# Mutating a minibinder against N-acetylmuramoyl-L-alanine amidase

The target is N-acetylmuramoyl-L-alanine amidase from Alphaproteobacteria.

Target sequence: MQFNTSYASSNYNDRPCDITHIVLHYTDLPTAADSIAILCDVKRQVSAHYLIDYDGSIYNLVPDEKRAWHAGVSTWQGRDNVNDYSIGIEIQNKGTLVTPVEPYAIEQMNALVKLLKYLTMLHNIQPHNIIGHSDVAPGRKIDPGEHFDWHWLKEKGFGKCLI

Starting binder: IDTDNNPAFQKFYKELQELLGKLGVPDDKIKKFASRFFKPPEFDKVYNELKKEYPGVDKKELLKAAKEFEKDLEKQ

Structure prediction before any mutation:
Amino acid sequence: MQFNTSYASSNYNDRPCDITHIVLHYTDLPTAADSIAILCDVKRQVSAHYLIDYDGSIYNLVPDEKRAWHAGVSTWQGRDNVNDYSIGIEIQNKGTLVTPVEPYAIEQMNALVKLLKYLTMLHNIQPHNIIGHSDVAPGRKIDPGEHFDWHWLKEKGFGKCLI
Amino acid sequence: IDTDNNPAFQKFYKELQELLGKLGVPDDKIKKFASRFFKPPEFDKVYNELKKEYPGVDKKELLKAAKEFEKDLEKQ
Repeated sequence: MQFNTSYASSNYNDRPCDITHIVLHYTDLPTAADSIAILCDVKRQVSAHYLIDYDGSIYNLVPDEKRAWHAGVSTWQGRDNVNDYSIGIEIQNKGTLVTPVEPYAIEQMNALVKLLKYLTMLHNIQPHNIIGHSDVAPGRKIDPGEHFDWHWLKEKGFGKCLI
Repeated sequence: IDTDNNPAFQKFYKELQELLGKLGVPDDKIKKFASRFFKPPEFDKVYNELKKEYPGVDKKELLKAAKEFEKDLEKQ
């Protein structure tokens, strides 16, 4: 699997436990360049492991074994601190910046499936443990948004809708 | 991208709650407007959108808050 590794974030620390989950986000920004600038800026104190650009290009910004800072205050199934045990994937999308919402490009969704196949095999992640930021931070975060097609992802063998 | 835990952002968001809350702007909308200032050249666009719906918005106070946010981000 090939990633663009030209940009690295230093916004990470050590994980206290194994990787068991993947959290999907949208960037809520106009371009991947804008997103990378924020995710790699030490002053912003935010990061993610991967970014999927509009054309389906995949950037790897933080090593998988490191704790990226993507989920914020979060809880999943009674377990806090979702950053500790999850990989964060940002999907480049304008999110709330535009009305009506801009759909995810098919190139992005196809790239996401390839990345999920790679990560679930590499880390032995259960396919149903792929969840949204809105699932782990309800009321606070809404990404990847209602325009993210969880049923399409289920048909590819991944995501919370499998169960 | 989740910037909610950024201390400069939390200070700025509180200031916008005071400025915009009294005009009846819902808090979820206030938070979305605040988030747009992480990318500096958005002030005029955000202000113009706000004044369309909320004509009482004080441009000078909003600009002052946005400049303080920029300054606080640079210090982190």

All structures and binding effects here, however plausible, are computed rather than measured.

## Round 1

Binder mutations I1→D and R36→Y give a predicted loss in affinity against the starting design, which remains the current lead. I1 had nestled against target T27, S35, L39 and V46, while R36 lay against target L97. The variant cannot be placed reliably. A charge in that partly hydrophobic pocket may be costly, but neither mutation is tested alone.

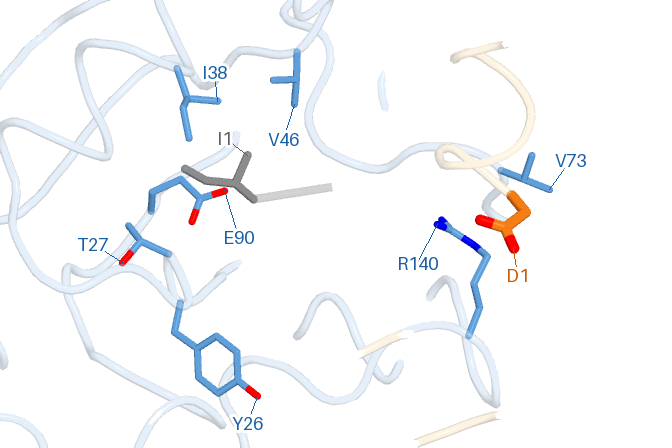
I1→D, overlaid on the earlier pose near target Y26, T27, V46 and E90, with the old side chain gray, the new one orange and target residues blue. Dashes in these pictures mark polar contacts in a single prediction; the discussion ignores those that don't recur across predictions.

## Round 2

Predicted affinity following D4→F, F38→I and Q76→E turns out lower, and all are dropped. Binder D4 had formed a salt bridge with target R140, which phenylalanine cannot do. Binder F38 and Q76 had hydrogen-bonded to target R44 and K43, respectively. The new binding arrangement is uncertain, leaving the cause open.

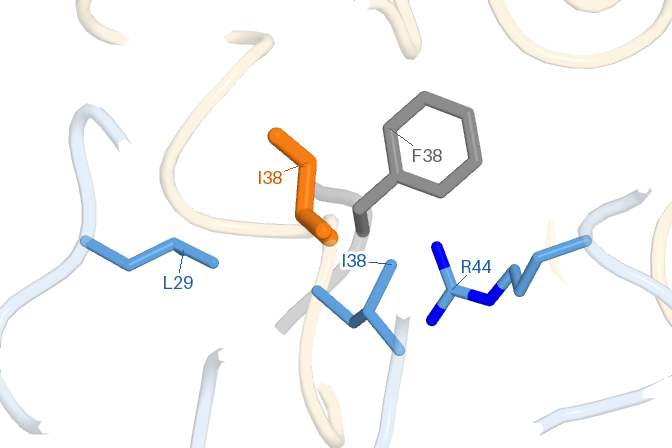
Binder F38→I with target L29, I38 and R44.

## Round 3

The binder bearing E15→D, K32→L and L50→F is predicted to bind about as well as the current lead, which is retained. Of the original residues, only K32 had a steady contact, with target T96. The variant has no dependable modelled position, so the tie says little.

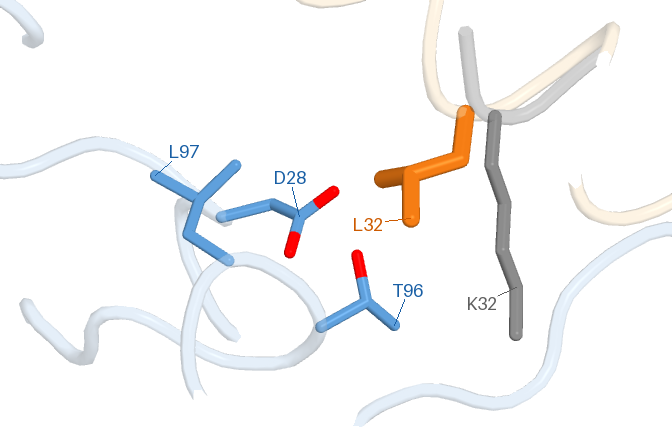
Binder K32→L with target D28, T96 and L97.

## Round 4

F38→Q, K39→L and V46→I yield a predicted affinity gain, and this variant becomes the current lead. In the binder's second helix, L39 trades a salt bridge with target D34 for close contact with target L29, P30 and D34. Binder Q38 only grazes target R44, which binder L73 now meets, and binder I46 makes no lasting contact. Leucine plausibly suits the nonpolar patch, though the mutations share the credit.

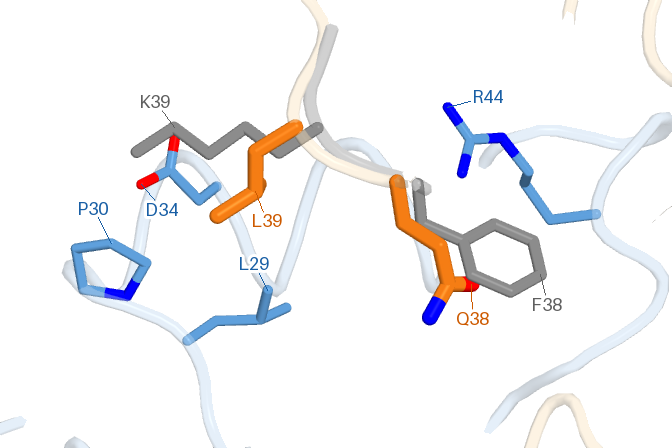
Binder K39→L and F38→Q with target L29, P30, D34 and R44.

## Round 5

T3→Q, P40→L and Q76→L produce essentially no change in predicted affinity and are not kept. Binder Q3 skims the target, L40 stays clear, and L76 only brushes target K43 and Q45, losing the hydrogen bond to K43. Binder F69 and L73 gain contacts with target R44 and K43, while binder L39 leaves target L29. These shifts may cancel.

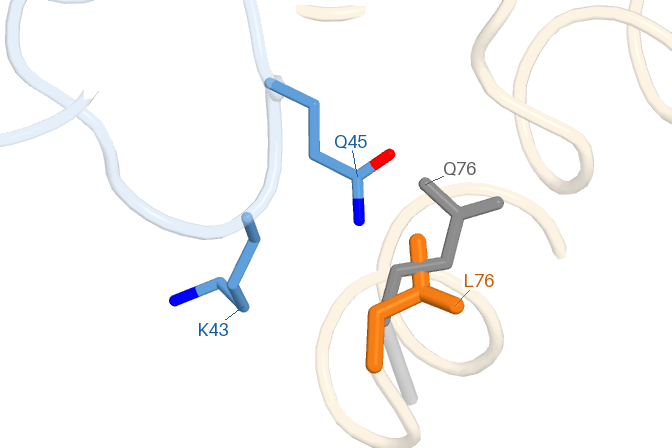
Binder Q76→L with target K43 and Q45.

## Round 6

With L73→K and Q76→N, predicted affinity is much lower, and both are discarded. Binder L73 had rested against target R44, and binder Q76 had reached the backbone of target K43. Lysine could be repelled by these basic residues, and asparagine may be too short, but no trustworthy geometry emerges to confirm either idea.

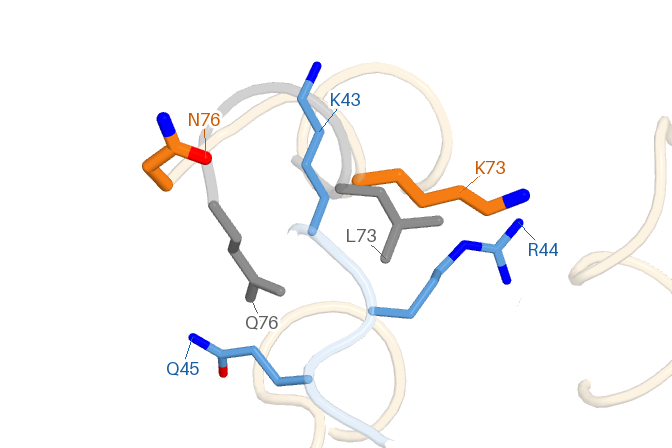
Binder Q76→N and L73→K with target K43, R44 and Q45.

## Round 7

The binder carrying K32→L and F37→K is expected to bind far worse than the current lead and is rejected. K32 had touched target T96, whereas F37 had no steady target partner. The variant's placement is unresolved. Since K32→L was part of a tie in round 3, suspicion leans toward F37→K, perhaps through disturbed folding.

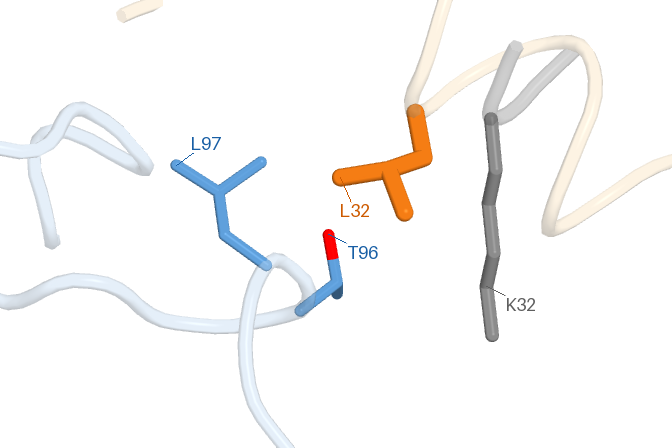
Binder K32→L with target T96 and L97.

## Round 8

Q38→F and P40→L bring a predicted gain, and both enter the current lead. The restored binder F38 lies against target R44 and hydrogen-bonds to it through the backbone, where glutamine made only glancing contact. Binder L40, in the loop after the second helix, takes over target P30 from binder L39. Both offer broad nonpolar surfaces that may fit this region, although their effects are not separated.

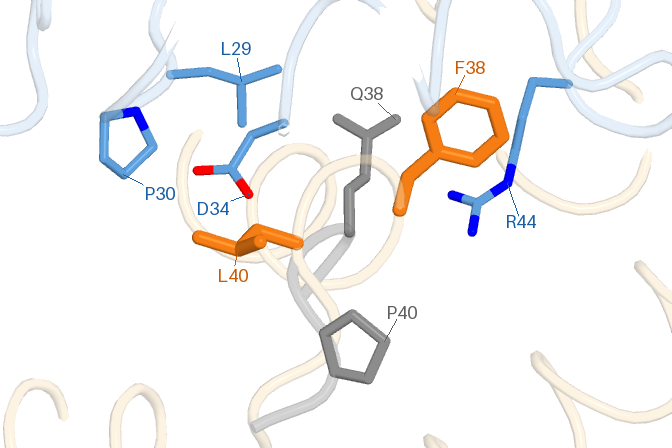
Binder Q38→F and P40→L with target L29, P30, D34 and R44.

## Round 9

E15→D alone gives a predicted gain in affinity and is carried forward. Neither side chain at this position in the binder's first helix contacts the target steadily. Elsewhere, binder L73 gains contact with target K43, while binder D4 and K32 loosen against target R140 and T96. These contacts do not explain the gain.

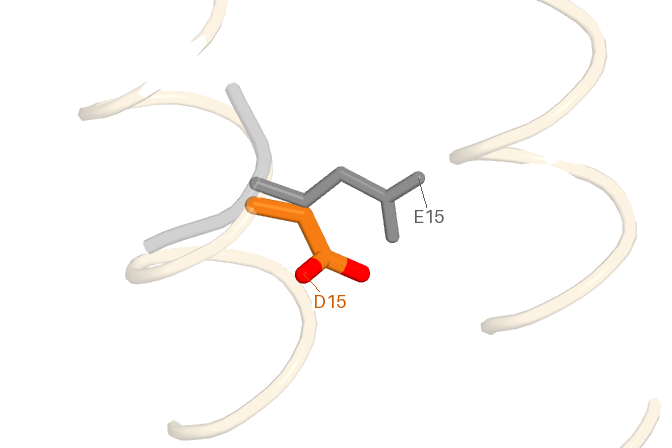
Binder E15→D, with no target residue close enough to draw.

## Round 10

Computed affinity after D2→A, R36→Q and E74→K falls sharply, so the current lead stands. Binder D2 had bonded to target H133 and R140, binder R36 had touched target L97, and binder E74 had paired with target K43. The variant does not settle convincingly on the target. Removing one acid and reversing the other's charge probably sacrifices both salt bridges.

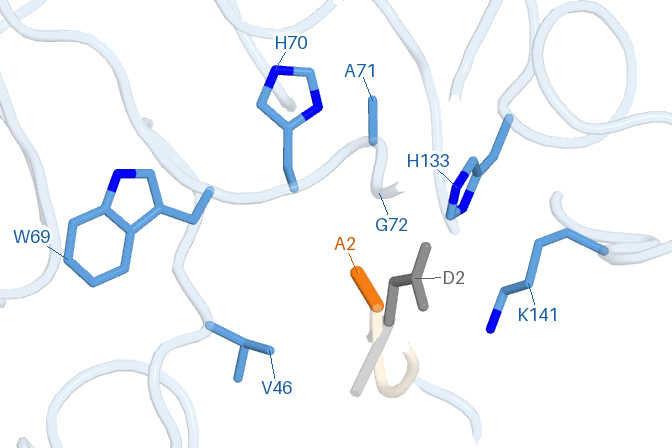
Binder D2→A with target H70, G72, H133 and K141.

## Round 11

The binder with I1→L and K32→Q is predicted to bind far more weakly than the current lead and is set aside. Binder L1 keeps the backbone hydrogen bonds to target Y26 and E90 but exchanges target S35 for L29. Its neighbor D2 slips off target K141, and binder Q32, like the lysine, hardly reaches target T96. The pocket may prefer isoleucine's branching, though these modest shifts do not clearly account for so large a loss.

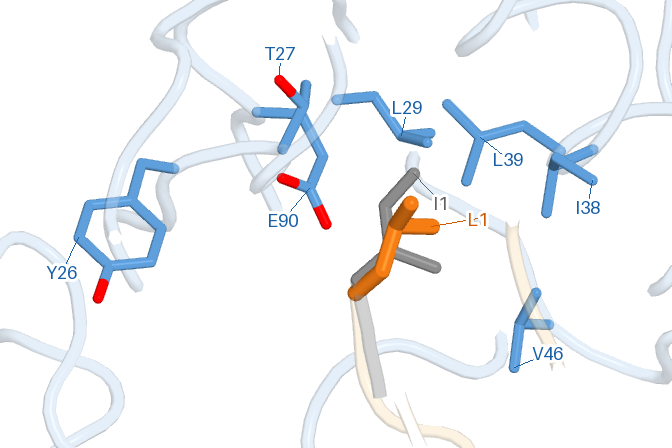
Binder I1→L with target Y26, T27, L29, I38, L39, V46 and E90.

## Round 12

R36→K, P41→G and E70→D leave predicted affinity roughly level and are not adopted. Binder K36 preserves the contact with target L97, which binder L40 also reaches. Binder positions 41 and 70 stay off the interface. Lysine's long hydrocarbon stem seems able to replace arginine's here.

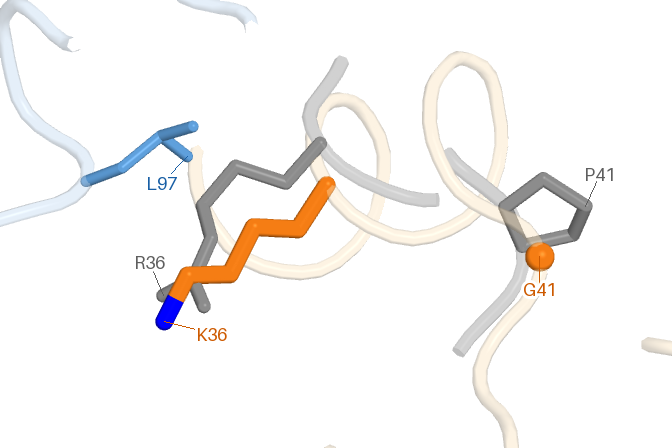
Binder R36→K and P41→G with target L97.

## Round 13

Q76→L by itself registers a predicted gain and joins the current lead. The binder's last residue exchanges a hydrogen bond to the backbone of target K43 for snug contact with that lysine, presumably along its nonpolar stem. In round 5, with other mutations and an earlier lead, this leucine made only light contact, so its value appears to depend on context.

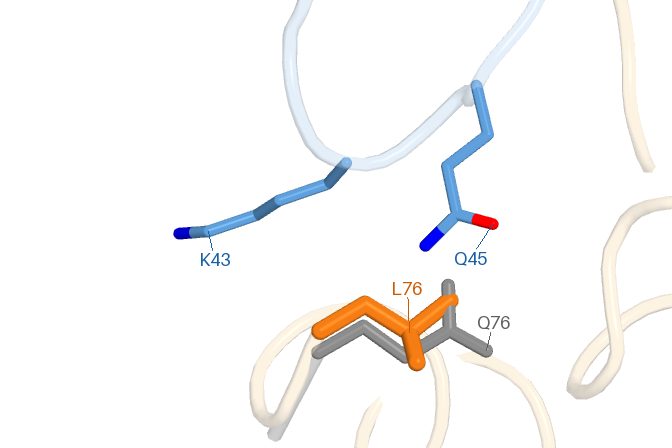
Binder Q76→L with target K43 and Q45.

## Round 14

Predicted affinity with D2→Y is far lower, and the aspartate stays. Binder Y2 touches target V46, W69, H70, A71 and G72 but gives up the hydrogen bond to target H133 and the salt bridge with target R140. Binder L39 also loses target I38. As in round 10, the result suggests that this site needs the small, charged side chain, and added bulk does not compensate.

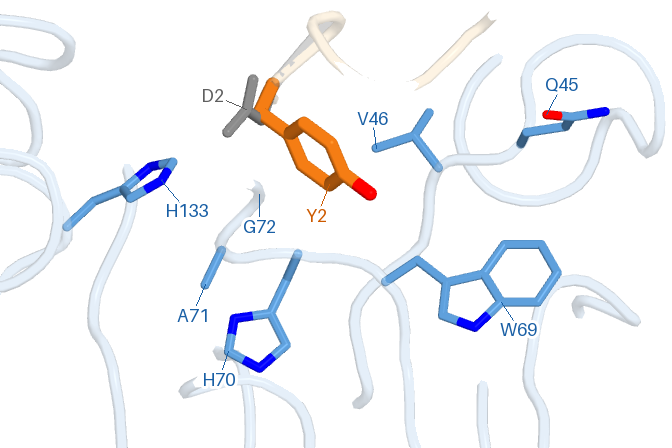
Binder D2→Y with target V46, W69, H70, A71, G72 and H133.

## Round 15

The binder bearing N5→D, F38→Y and L39→V is expected to bind much worse than the current lead and is abandoned. Binder Y38 adds a hydrogen bond to target R44, V39 retains target L29 and I38, and D5 remains peripheral. However, binder R36 loses target L97, and binder L73 loses target K43 and R44. The binder may sit differently, but no single mutation can be blamed.

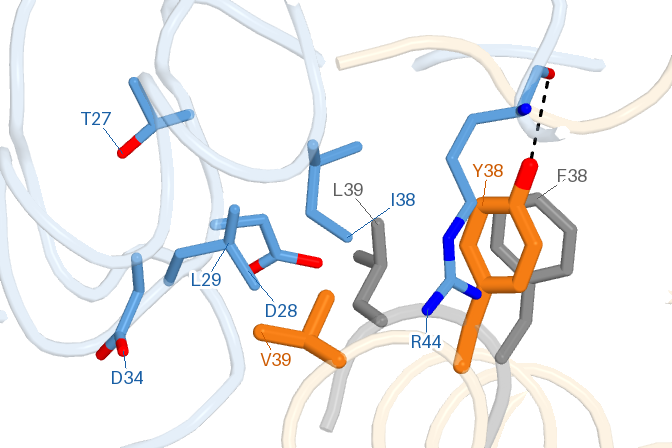
Binder L39→V and F38→Y with target L29, D34, I38 and R44.

## Round 16

L19→K, F37→Y and G56→N give a predicted affinity gain, and all are kept. These binder positions, in the first helix, the second helix and a loop, have no steady target contact before or after. The interface offers no explanation, and any effect on the binder's own fold is conjecture.

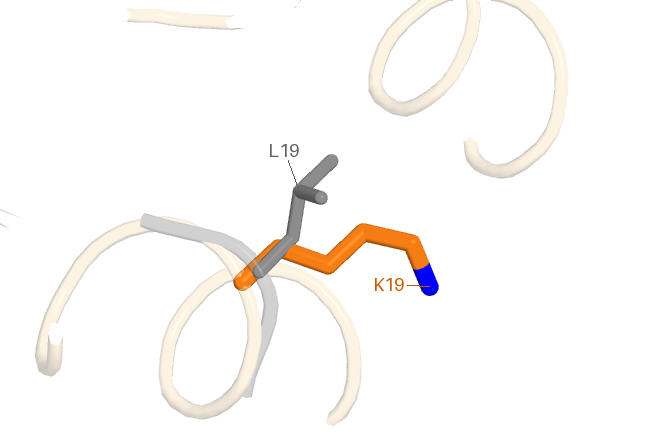
Binder L19→K, with no target residue close enough to draw.

## Final design

The best design is the round 16 variant, with a confidently modelled interface and far better predicted binding than the start. It carries E15→D, L19→K, F37→Y, K39→L, P40→L, V46→I, G56→N and Q76→L.

Final binder: IDTDNNPAFQKFYKDLQEKLGKLGVPDDKIKKFASRYFLLPEFDKIYNELKKEYPNVDKKELLKAAKEFEKDLEKL

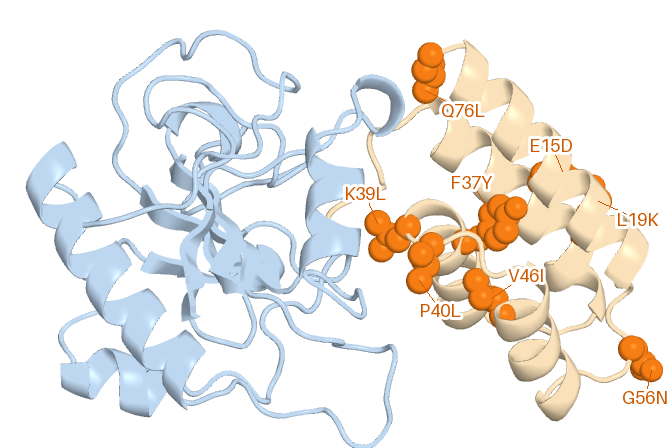
The final complex, with the target pale blue, the binder pale orange and side chains that differ from the start as orange spheres.

## What the target wants

The predictions favor an N-terminal anchor, with binder I1 among target T27, S35, I38, L39 and V46 and its backbone bonded to target Y26 and E90. Binder D2 and D4 supply acids for target R140, and D2 also hydrogen-bonds to target H133.

Around the second helix, the predictions favor binder F38 against target R44, leucines at binder 39 and 40 over target L29, I38 and P30, and a long side chain at binder 36 beside target L97. At the C-terminus, they favor binder L73 and L76 against the target's K43–R44 stretch, with binder E74 pairing with K43.

The clearest thing to avoid is replacing binder D2, as tyrosine alone causes a large predicted loss. Substituting binder I1, shortening binder L39 and placing lysine at binder 37, 73 or 74 also look unfavorable, although that evidence comes only from combined mutations.